Designing a nanobody against a prolyl-tRNA synthetase associated domain

How can one binding surface accommodate acidic side chains, nonpolar groups and exposed backbone, all close together? Carboxylates need polar partners if they are to give up their water, nonpolar groups favor burial, and backbone hydrogen bonds demand precise geometry. Our site poses all three problems. It lies on a prolyl-tRNA synthetase associated domain-containing protein from Lactobacillales, and the binder is a 116-residue nanobody.

Target sequence: MDTTEYELAQLNKELMDTIRLLRIPYKIVEHPPATTTEEADAFIDGHQGVRTKNLFLTNKRKSAFFLIVMDDKKRLDIHHFKNLIGSQSRIKLTSSETAIKKMKLPPGLISIFGLPYNADKDVQVFFDQEILEEEYLTFHPNINTQTIFLKKADTLELIKHYGYDIQVIAL

Starting nanobody: EVQLVESGGGLVQAGGSLRLFCAASGFTVSKSHMAWLRQAPGKRREWVALILKKGTTRYADSVKDRFTISRDNAKNTVSLQMNSLKPEDTAIYFCARIGVISGGLWGQGTQVTVSS

Co-folded model of the target and the binder:
């Protein structure tokens, strides 16, 4: 087992321990890693829940960090987001190195589940209001061969348990 | 009750071919996304091939161009044609339905042993 694979298995275990400790109801389905939108849709076919994407952004100076949770099928307009938050600085996707340093998760697995590892507590969390119309949200639980289904309300409470406020925006 | 029964495994020399079969009951293969996995001794199970409801297929890099997944909707079966077999293909092979709740998703498996 290479080090990255071992590390992700540990992060998955820590997440699941937390979910069980908090008695959060969940459903997990198993699948191969998805390589297309068709596969991603197929792997959760027949289950209630919206696929989310979690975008990790920063400003040019790397003095502020933003985690945006939105529908996987939508495309983020970074200029629109910049204006919504009133930023004077350019906003860009965080590098792989910075994502791992800040959240312990590689870019393809970055999610709200990285928040407990953000020691600086400098990540601001945003939800697109559109995905909050769904009862269930889905994420990869720190591994890309599973999809976890959580109630929207429980997802928001988990983020608060991690110590973060949540901002709801119209993207 | 959903059941998946794998068959067709055996001992084969390197360079040889083998065809595995998966008989499904309790659900319709043509309305499902199906896969083959394998597990070598001391290793984790790995996905090797999938076929989506619409017929799209994908293969793990290690078996690409050597293995072919297919289904027979009339017989409600999935098969895996394995060509140019290598000793590293030695494993228990499992048929699975993709996207079902974890635990109990696959059959007992069928052993494939590739000798040098």
């Amino acid at each position: 087992m290479d080090t990255t694979e071992y590390e992700l298995a540990q992060l998955n275990k820590e997440l699941m321990d937390t979910i069980r400790l908090l008695r959060i109801p969940y459903k997990i389905v198993e699948h191969p890693p998805a390589t297309t939108t068709e596969e991603a849709d197929a792997f959760i076919d027949g289950h209630q829940g919206v696929r989310t994407k979690n975008l990790f952004l920063t400003n040019k100076r790397k003095s502020a960090f933003f985690l945006i949770v939105m529908d996987d099928k939508k495309r983020l307009d970074i200029h629109h987001f910049k204006n919504l938050i009133g930023s004077q600085s350019r906003i860009k996707l965080t590098s792989s190195e910075t994502a791992i340093k800040k959240m312990k998760l590689p870019p393809g697995l970055i999610s709200i589940f990285g928040l407990p590892y953000n020691a600086d507590k400098d990540v601001q969390v945003f939800f697109d209001q559109e995905i909050l119309e769904e009862e269930y949200l889905t994420f990869h639980p720190n591994i890309n061969t599973q999809t976890i289904f959580l109630k929207k309300a429980d997802t928001l409470e988990l983020i608060k348990h991690y110590g973060y406020d949540i901002q709801v925006i119209a993207l | 009750e959903v059941q998946l029964v794998e068959s067709g495994g055996g001992l084969v020399q390197a360079g040889g071919s083998l065809r595995l079969f998966c008989a499904a009951s309790g659900f319709t293969v043509s309305k499902s996304h199906m896969a083959w996995l394998r597990q070598a001794p001391g290793k984790r199970r790995e996905w090797v091939a999938l076929i989506l409801k619409k017929g799209t297929t994908r293969y793990a890099d290690s078996v690409k161009d050597r293995f072919t997944i297919s289904r027979d909707n009339a017989k409600n079966t999935v098969s895996l044609q394995m060509n140019s077999l290598k000793p590293e293909d030695t494993a228990i092979y499992f048929c699975a339905r993709i996207g079902v709740i974890s635990g109990g998703l696959w059959g007992q498996g069928t052993q494939v042993t590739v000798s040098s």

Residues are numbered sequentially along each chain, without an antibody numbering scheme. However plausible they seem, all structures and binding effects here are computed predictions, not measurements.

In the starting model, the nanobody's CDR2 faces a target helix bearing Glu38, Glu39, Ala42 and Phe43. Its CDR3 follows the target strand from Lys27 to Glu30 and also reaches Phe43 and His47. Binder His33, in CDR1, and Lys53, in CDR2, engage target Asp45. From the framework, binder Trp47 lies against target His31 and Pro32, and binder Arg44 pairs with target Glu5. Each mutant is built on, and compared with, the best design so far, which we call the template.

1. Predicted binding under L52F+L105F is impaired. In CDR2, Leu52 rests against target Glu38, Glu39 and Ala42; the larger phenylalanine reaches Phe43 but leaves Glu38. In CDR3, Leu105 has no steady partner, and Phe105 only grazes target Glu30. Hydrogen bonds from binder Thr56 to target Glu38 and from binder Gly99 to target Glu30 disappear. The added bulk may unseat the loops, though neither substitution can be blamed separately. The template stays.

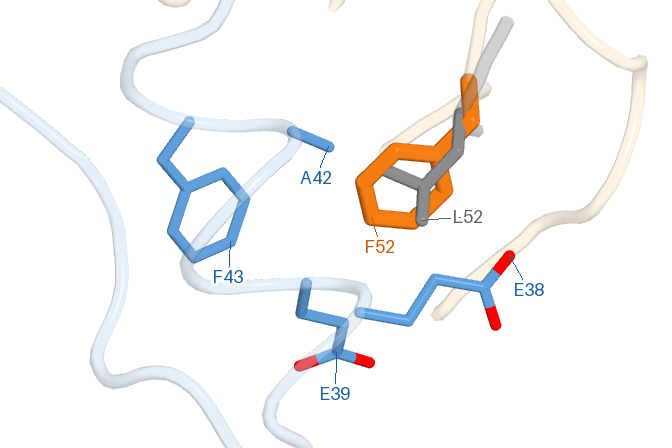
L52F is shown with target Glu38, Glu39, Ala42 and Phe43, with the old side chain gray, the new one orange and target residues blue. Each close-up shows one of several predicted models, with close polar atoms joined by dashes; the text follows the consensus of the predictions, so the two can differ.

2. The binder is changed by T56H, and the model predicts essentially no net effect. Thr56, in CDR2, hydrogen-bonds to target Glu38, whereas histidine bonds to and leans on the neighboring Glu39. Both side chains can donate a hydrogen bond to a carboxylate, so this looks like an even trade. We keep threonine.

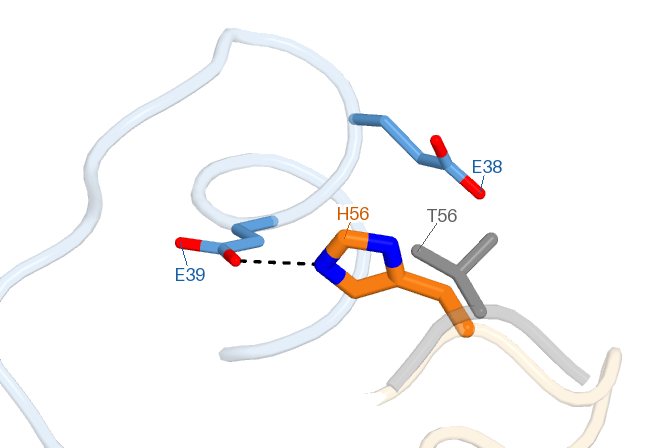
T56H is shown with target Glu38 and Glu39.

3. According to the prediction, G99Y+S102K makes the binder far worse at holding the target. Both CDR3 positions normally bind through their backbone: Gly99 to target Glu30 and His47, Ser102 to target Ile28. The mutant yields no reliable bound structure, so there are no new contacts to inspect. A tyrosine ring may not fit where glycine approaches so closely, but the lysine could also contribute. Both are discarded.

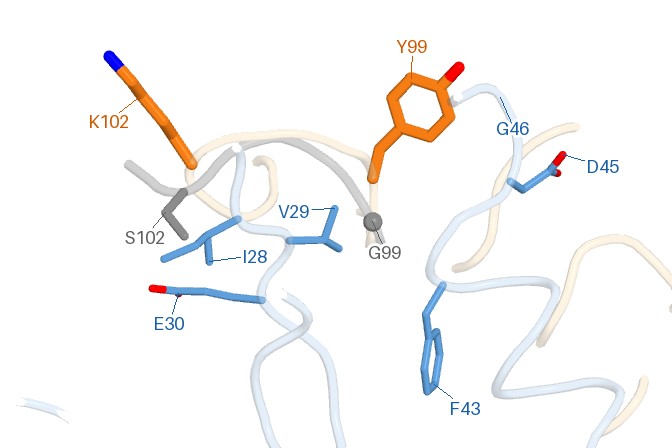
G99Y+S102K is shown with target Ile28, Val29, Glu30, Phe43 and Asp45.

4. Under G99A, computed binding is preserved. Alanine retains the backbone hydrogen bond to target His47 but loses the one to Glu30. Elsewhere, binder His33 settles against target Asp45, while binder Ile98 draws away from target His31 and Pro32. There is evidently room for a methyl group, with no net benefit in this setting, and the template keeps glycine.

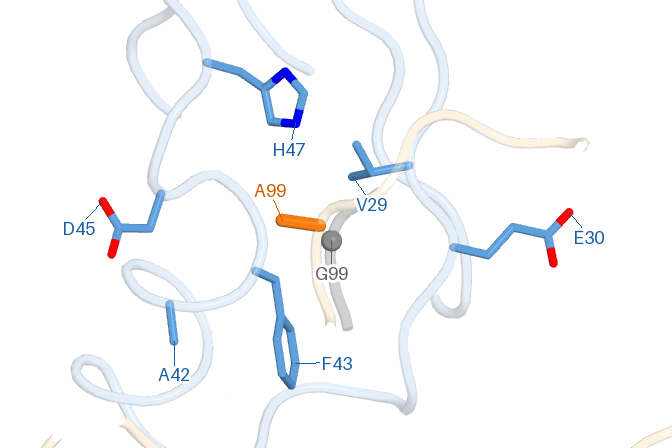
G99A is shown with target Val29, Glu30, Phe43 and His47.

5. With G99V, what follows is a large predicted impairment. The model can no longer place the nanobody with confidence. Valine branches immediately beside the backbone, and it probably crowds the spot where Gly99 bonds to target Glu30 and His47. The template is unchanged.

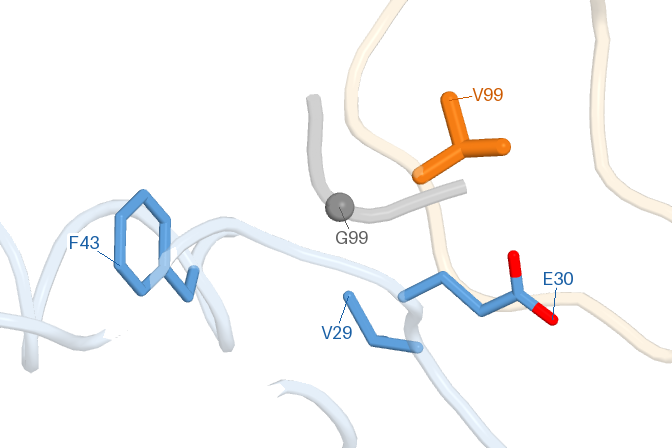
G99V is shown with target Val29, Glu30 and Phe43.

6. G99R is predicted to make the binder worse at holding the target. Arginine forfeits glycine's backbone bonds and merely brushes target Ile28 and Val29. The interface shifts: binder Val100 replaces Ile101 against target Lys27, binder Ile98 leaves target His31, and CDR2 gains contacts with target Glu38 and Glu39. A long, flexible side chain can perhaps bend out of a tight space, at the cost of moving the loop. We keep glycine.

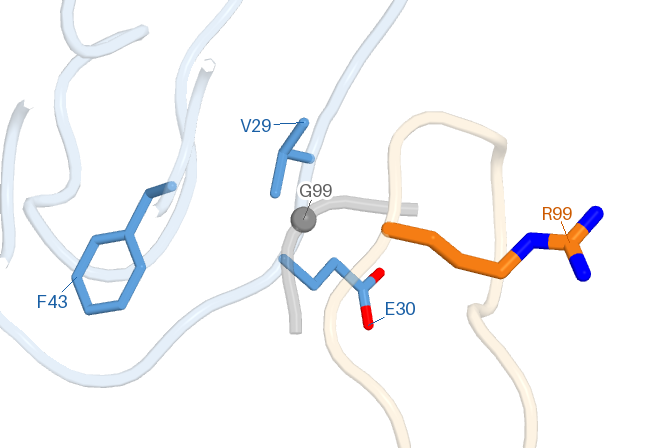
G99R is shown with target Val29, Glu30 and Phe43.

7. Modelled binding under G99L is severely impaired. As with valine, no dependable complex emerges. Leucine branches one carbon farther from the backbone, so the trouble probably extends to bulk in general. Being nonpolar seems not to be enough, even near target Phe43. This mutant is dropped.

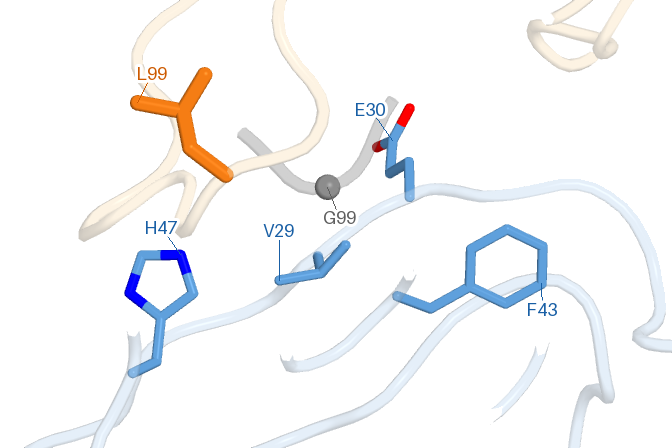
G99L is shown with target Val29, Glu30, Phe43 and His47.

8. The binder is changed by R58Y, and the expected result is a major loss of binding. Arg58, in CDR2, hydrogen-bonds to target Thr35 and the backbone of Pro33, lies along Thr35 and Glu39, and forms a salt bridge with Glu39. With tyrosine, the binding arrangement becomes uncertain. A neutral phenol presumably cannot replace a guanidinium group, which combines positive charge with several hydrogen-bond donors. Arginine stays.

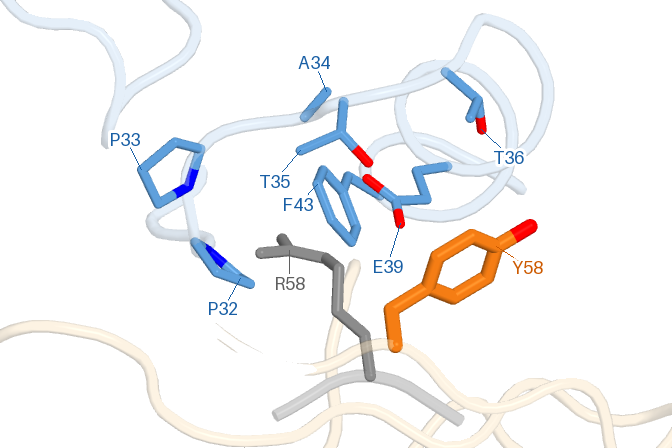
R58Y is shown with target Pro33, Thr35 and Glu39.

9. According to the prediction, L105I leaves the binder about as good at holding the target. Neither isomer makes a lasting target contact from this CDR3 position. Binder Ser102 gains contact with target Ile28, while binder Leu50 loses target Pro32. A conservative change at the margin appears to matter little, and leucine remains.

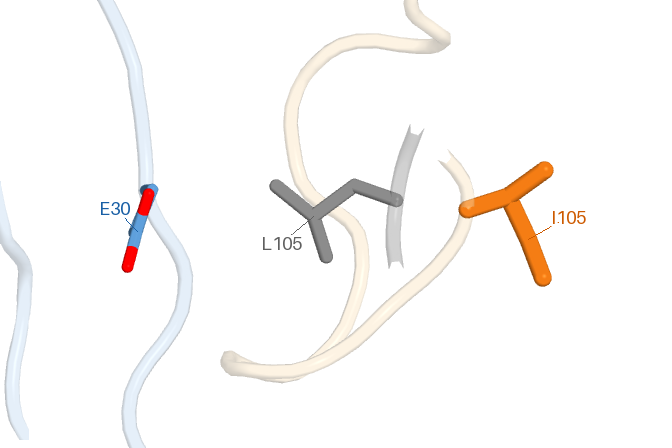
L105I is shown with target Glu30.

10. Predicted binding under I101G+S102E is maintained. In CDR3, Ile101 lies against target Lys27, whereas glycine makes only glancing contact with target Ile28, Val29 and His47. Glu102 keeps serine's backbone bond to target Ile28, an interaction that needs no particular side chain. The two substitutions may each be harmless, or they may cancel. Neither is adopted.

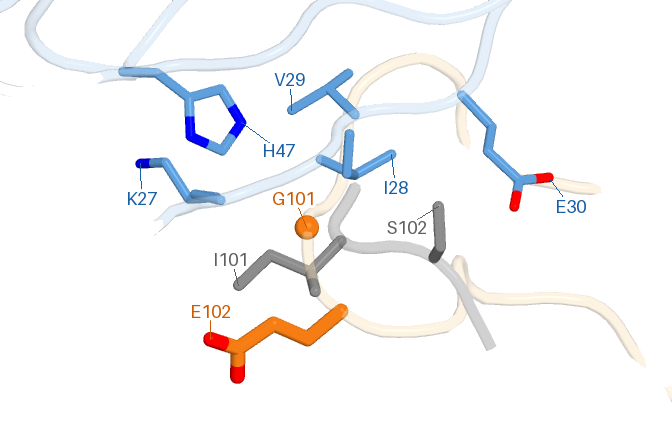
I101G+S102E is shown with target Lys27, Ile28, Val29 and His47.

11. When the binder is changed by G99A+I101P, the prediction is enhancement. Ala99 gives up the backbone bond to target Glu30, keeps the one to His47, and now sits against Phe43. Pro101 retains isoleucine's contact with target Lys27 and adds His47. Binder Thr56 moves closer against target Glu38, although binder Leu50 and Ile98 lose target Pro32. Since G99A alone is neutral, the gain seems to need proline, alone or in partnership with alanine. Its ring restricts the backbone and may hold CDR3 in a suitable shape. This mutant becomes the template.

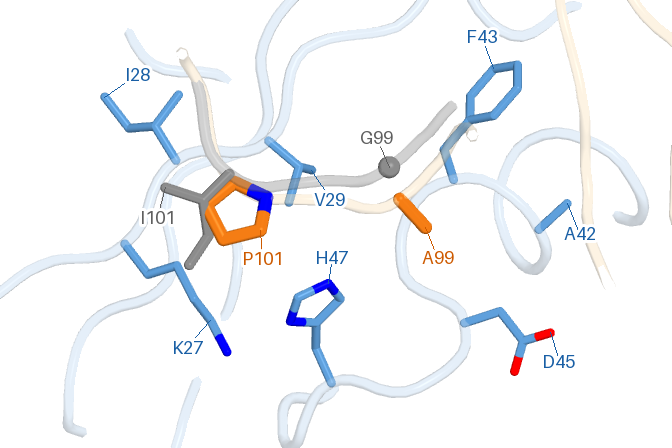
G99A+I101P is shown with target Lys27, Phe43 and His47.

12. I98L is predicted to make the binder better at holding the target. In the current template, Ile98 of CDR3 touches only target Phe43. Leucine keeps that contact and reaches His31, while binder Trp47 gains contact with target Glu30. Size and hydrophobicity hardly change, so moving the branch point probably improves the fit. Leu98 is carried forward.

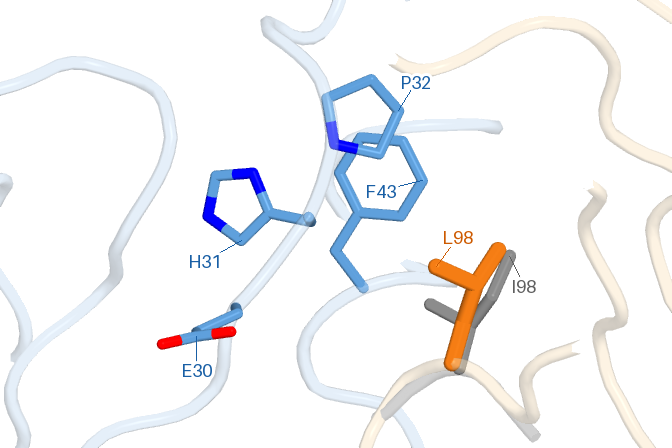
I98L is shown with target Glu30, His31, Pro32 and Phe43.

13. Under A99G+S102D, computed binding is weakened. Glycine keeps the backbone bond to target His47 but loses alanine's contact with Phe43. Asp102 keeps the backbone bond to target Ile28, though it no longer nestles against that residue as serine does in this template. Binder Trp47 also parts from target Glu30. This mutant alone cannot tell us which substitution is responsible, and the template stands.

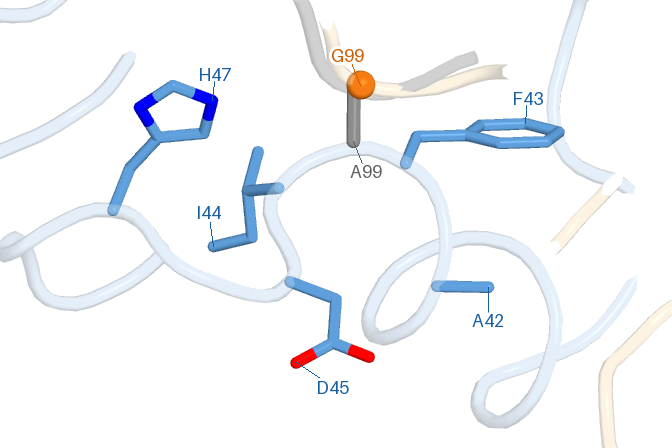
A99G is shown with target Ala42, Phe43, Ile44 and His47.

14. The binder is changed by T56R, with little net effect expected. Arginine stays against target Glu38 but trades threonine's hydrogen bond there for a salt bridge with Glu39. That glutamate already pairs with binder Arg58 in the starting model, so another cation may add little. As with histidine, one polar partner replaces another, and we retain threonine.

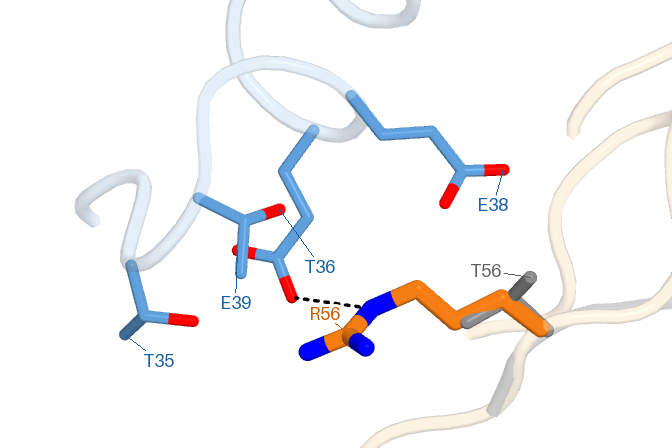
T56R is shown with target Glu38 and Glu39.

15. According to the prediction, S102D strengthens the binder's hold on the target. Aspartate preserves the backbone bond to target Ile28 while losing serine's close fit against it, and binder Pro101 gains contact with target Val29. Attraction to nearby target Lys27 is conceivable, but no salt bridge appears, and the contacts do not fully explain the gain. Asp102 enters the template. Because mutant 13 differs from this one only in having Gly99, its decline points to the missing methyl group.

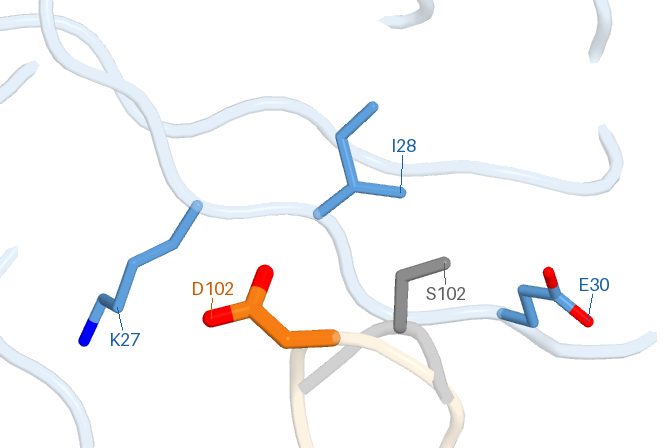
S102D is shown with target Lys27, Ile28 and Glu30.

16. Predicted binding under A99Q is greatly impaired. Ala99 now fits against target Phe43 and Ile44. Glutamine keeps the backbone bond to target His47 but abandons both nonpolar partners for Asp45. Binder Pro101 loses target Lys27 and Val29, and binder Trp47 loses target Glu30. Once again, a side chain larger than methyl seems to displace the loop. Alanine stays.

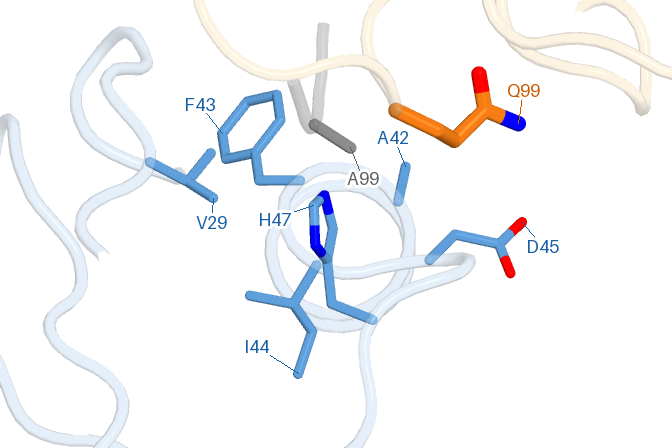
A99Q is shown with target Val29, Phe43, Ile44, Asp45 and His47.

The best design overall is mutant 15, which carries I98L+G99A+I101P+S102D, all in CDR3. It is predicted to bind far better than the starting nanobody, and its interface is modelled with confidence.

Final nanobody: EVQLVESGGGLVQAGGSLRLFCAASGFTVSKSHMAWLRQAPGKRREWVALILKKGTTRYADSVKDRFTISRDNAKNTVSLQMNSLKPEDTAIYFCARLAVPDGGLWGQGTQVTVSS

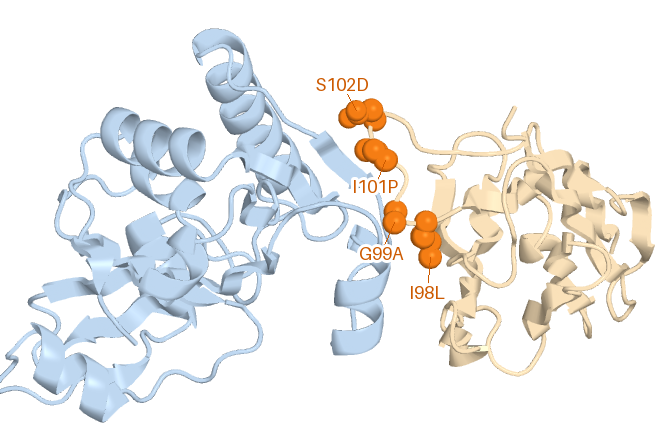
The final complex is shown with the target pale blue, the binder pale orange and the side chains that differ from the start as orange spheres.

What does this target want from a binder? At its acidic residues, the predictions favor cations and hydrogen-bond donors. Binder Arg58 appears central, linking target Pro33, Thr35 and Glu39, while position 56 accepts threonine, histidine or arginine about equally. Binder His33 and Lys53 at target Asp45, and binder Arg44 at target Glu5, persist in the final model, though their importance is untested.

Around target Phe43, the predictions favor closely fitted aliphatic groups: leucine at binder position 98 and, with Pro101 present, alanine at 99. The unchanged binder Trp47, Leu50 and Leu52 cover the adjoining surface. Along the target strand, they favor proline at binder position 101 and aspartate at 102, with the backbone bond to target Ile28 intact. The changes to avoid are tyrosine in place of Arg58, paired phenylalanines at 52 and 105, and, most consistently, side chains larger than alanine's at 99.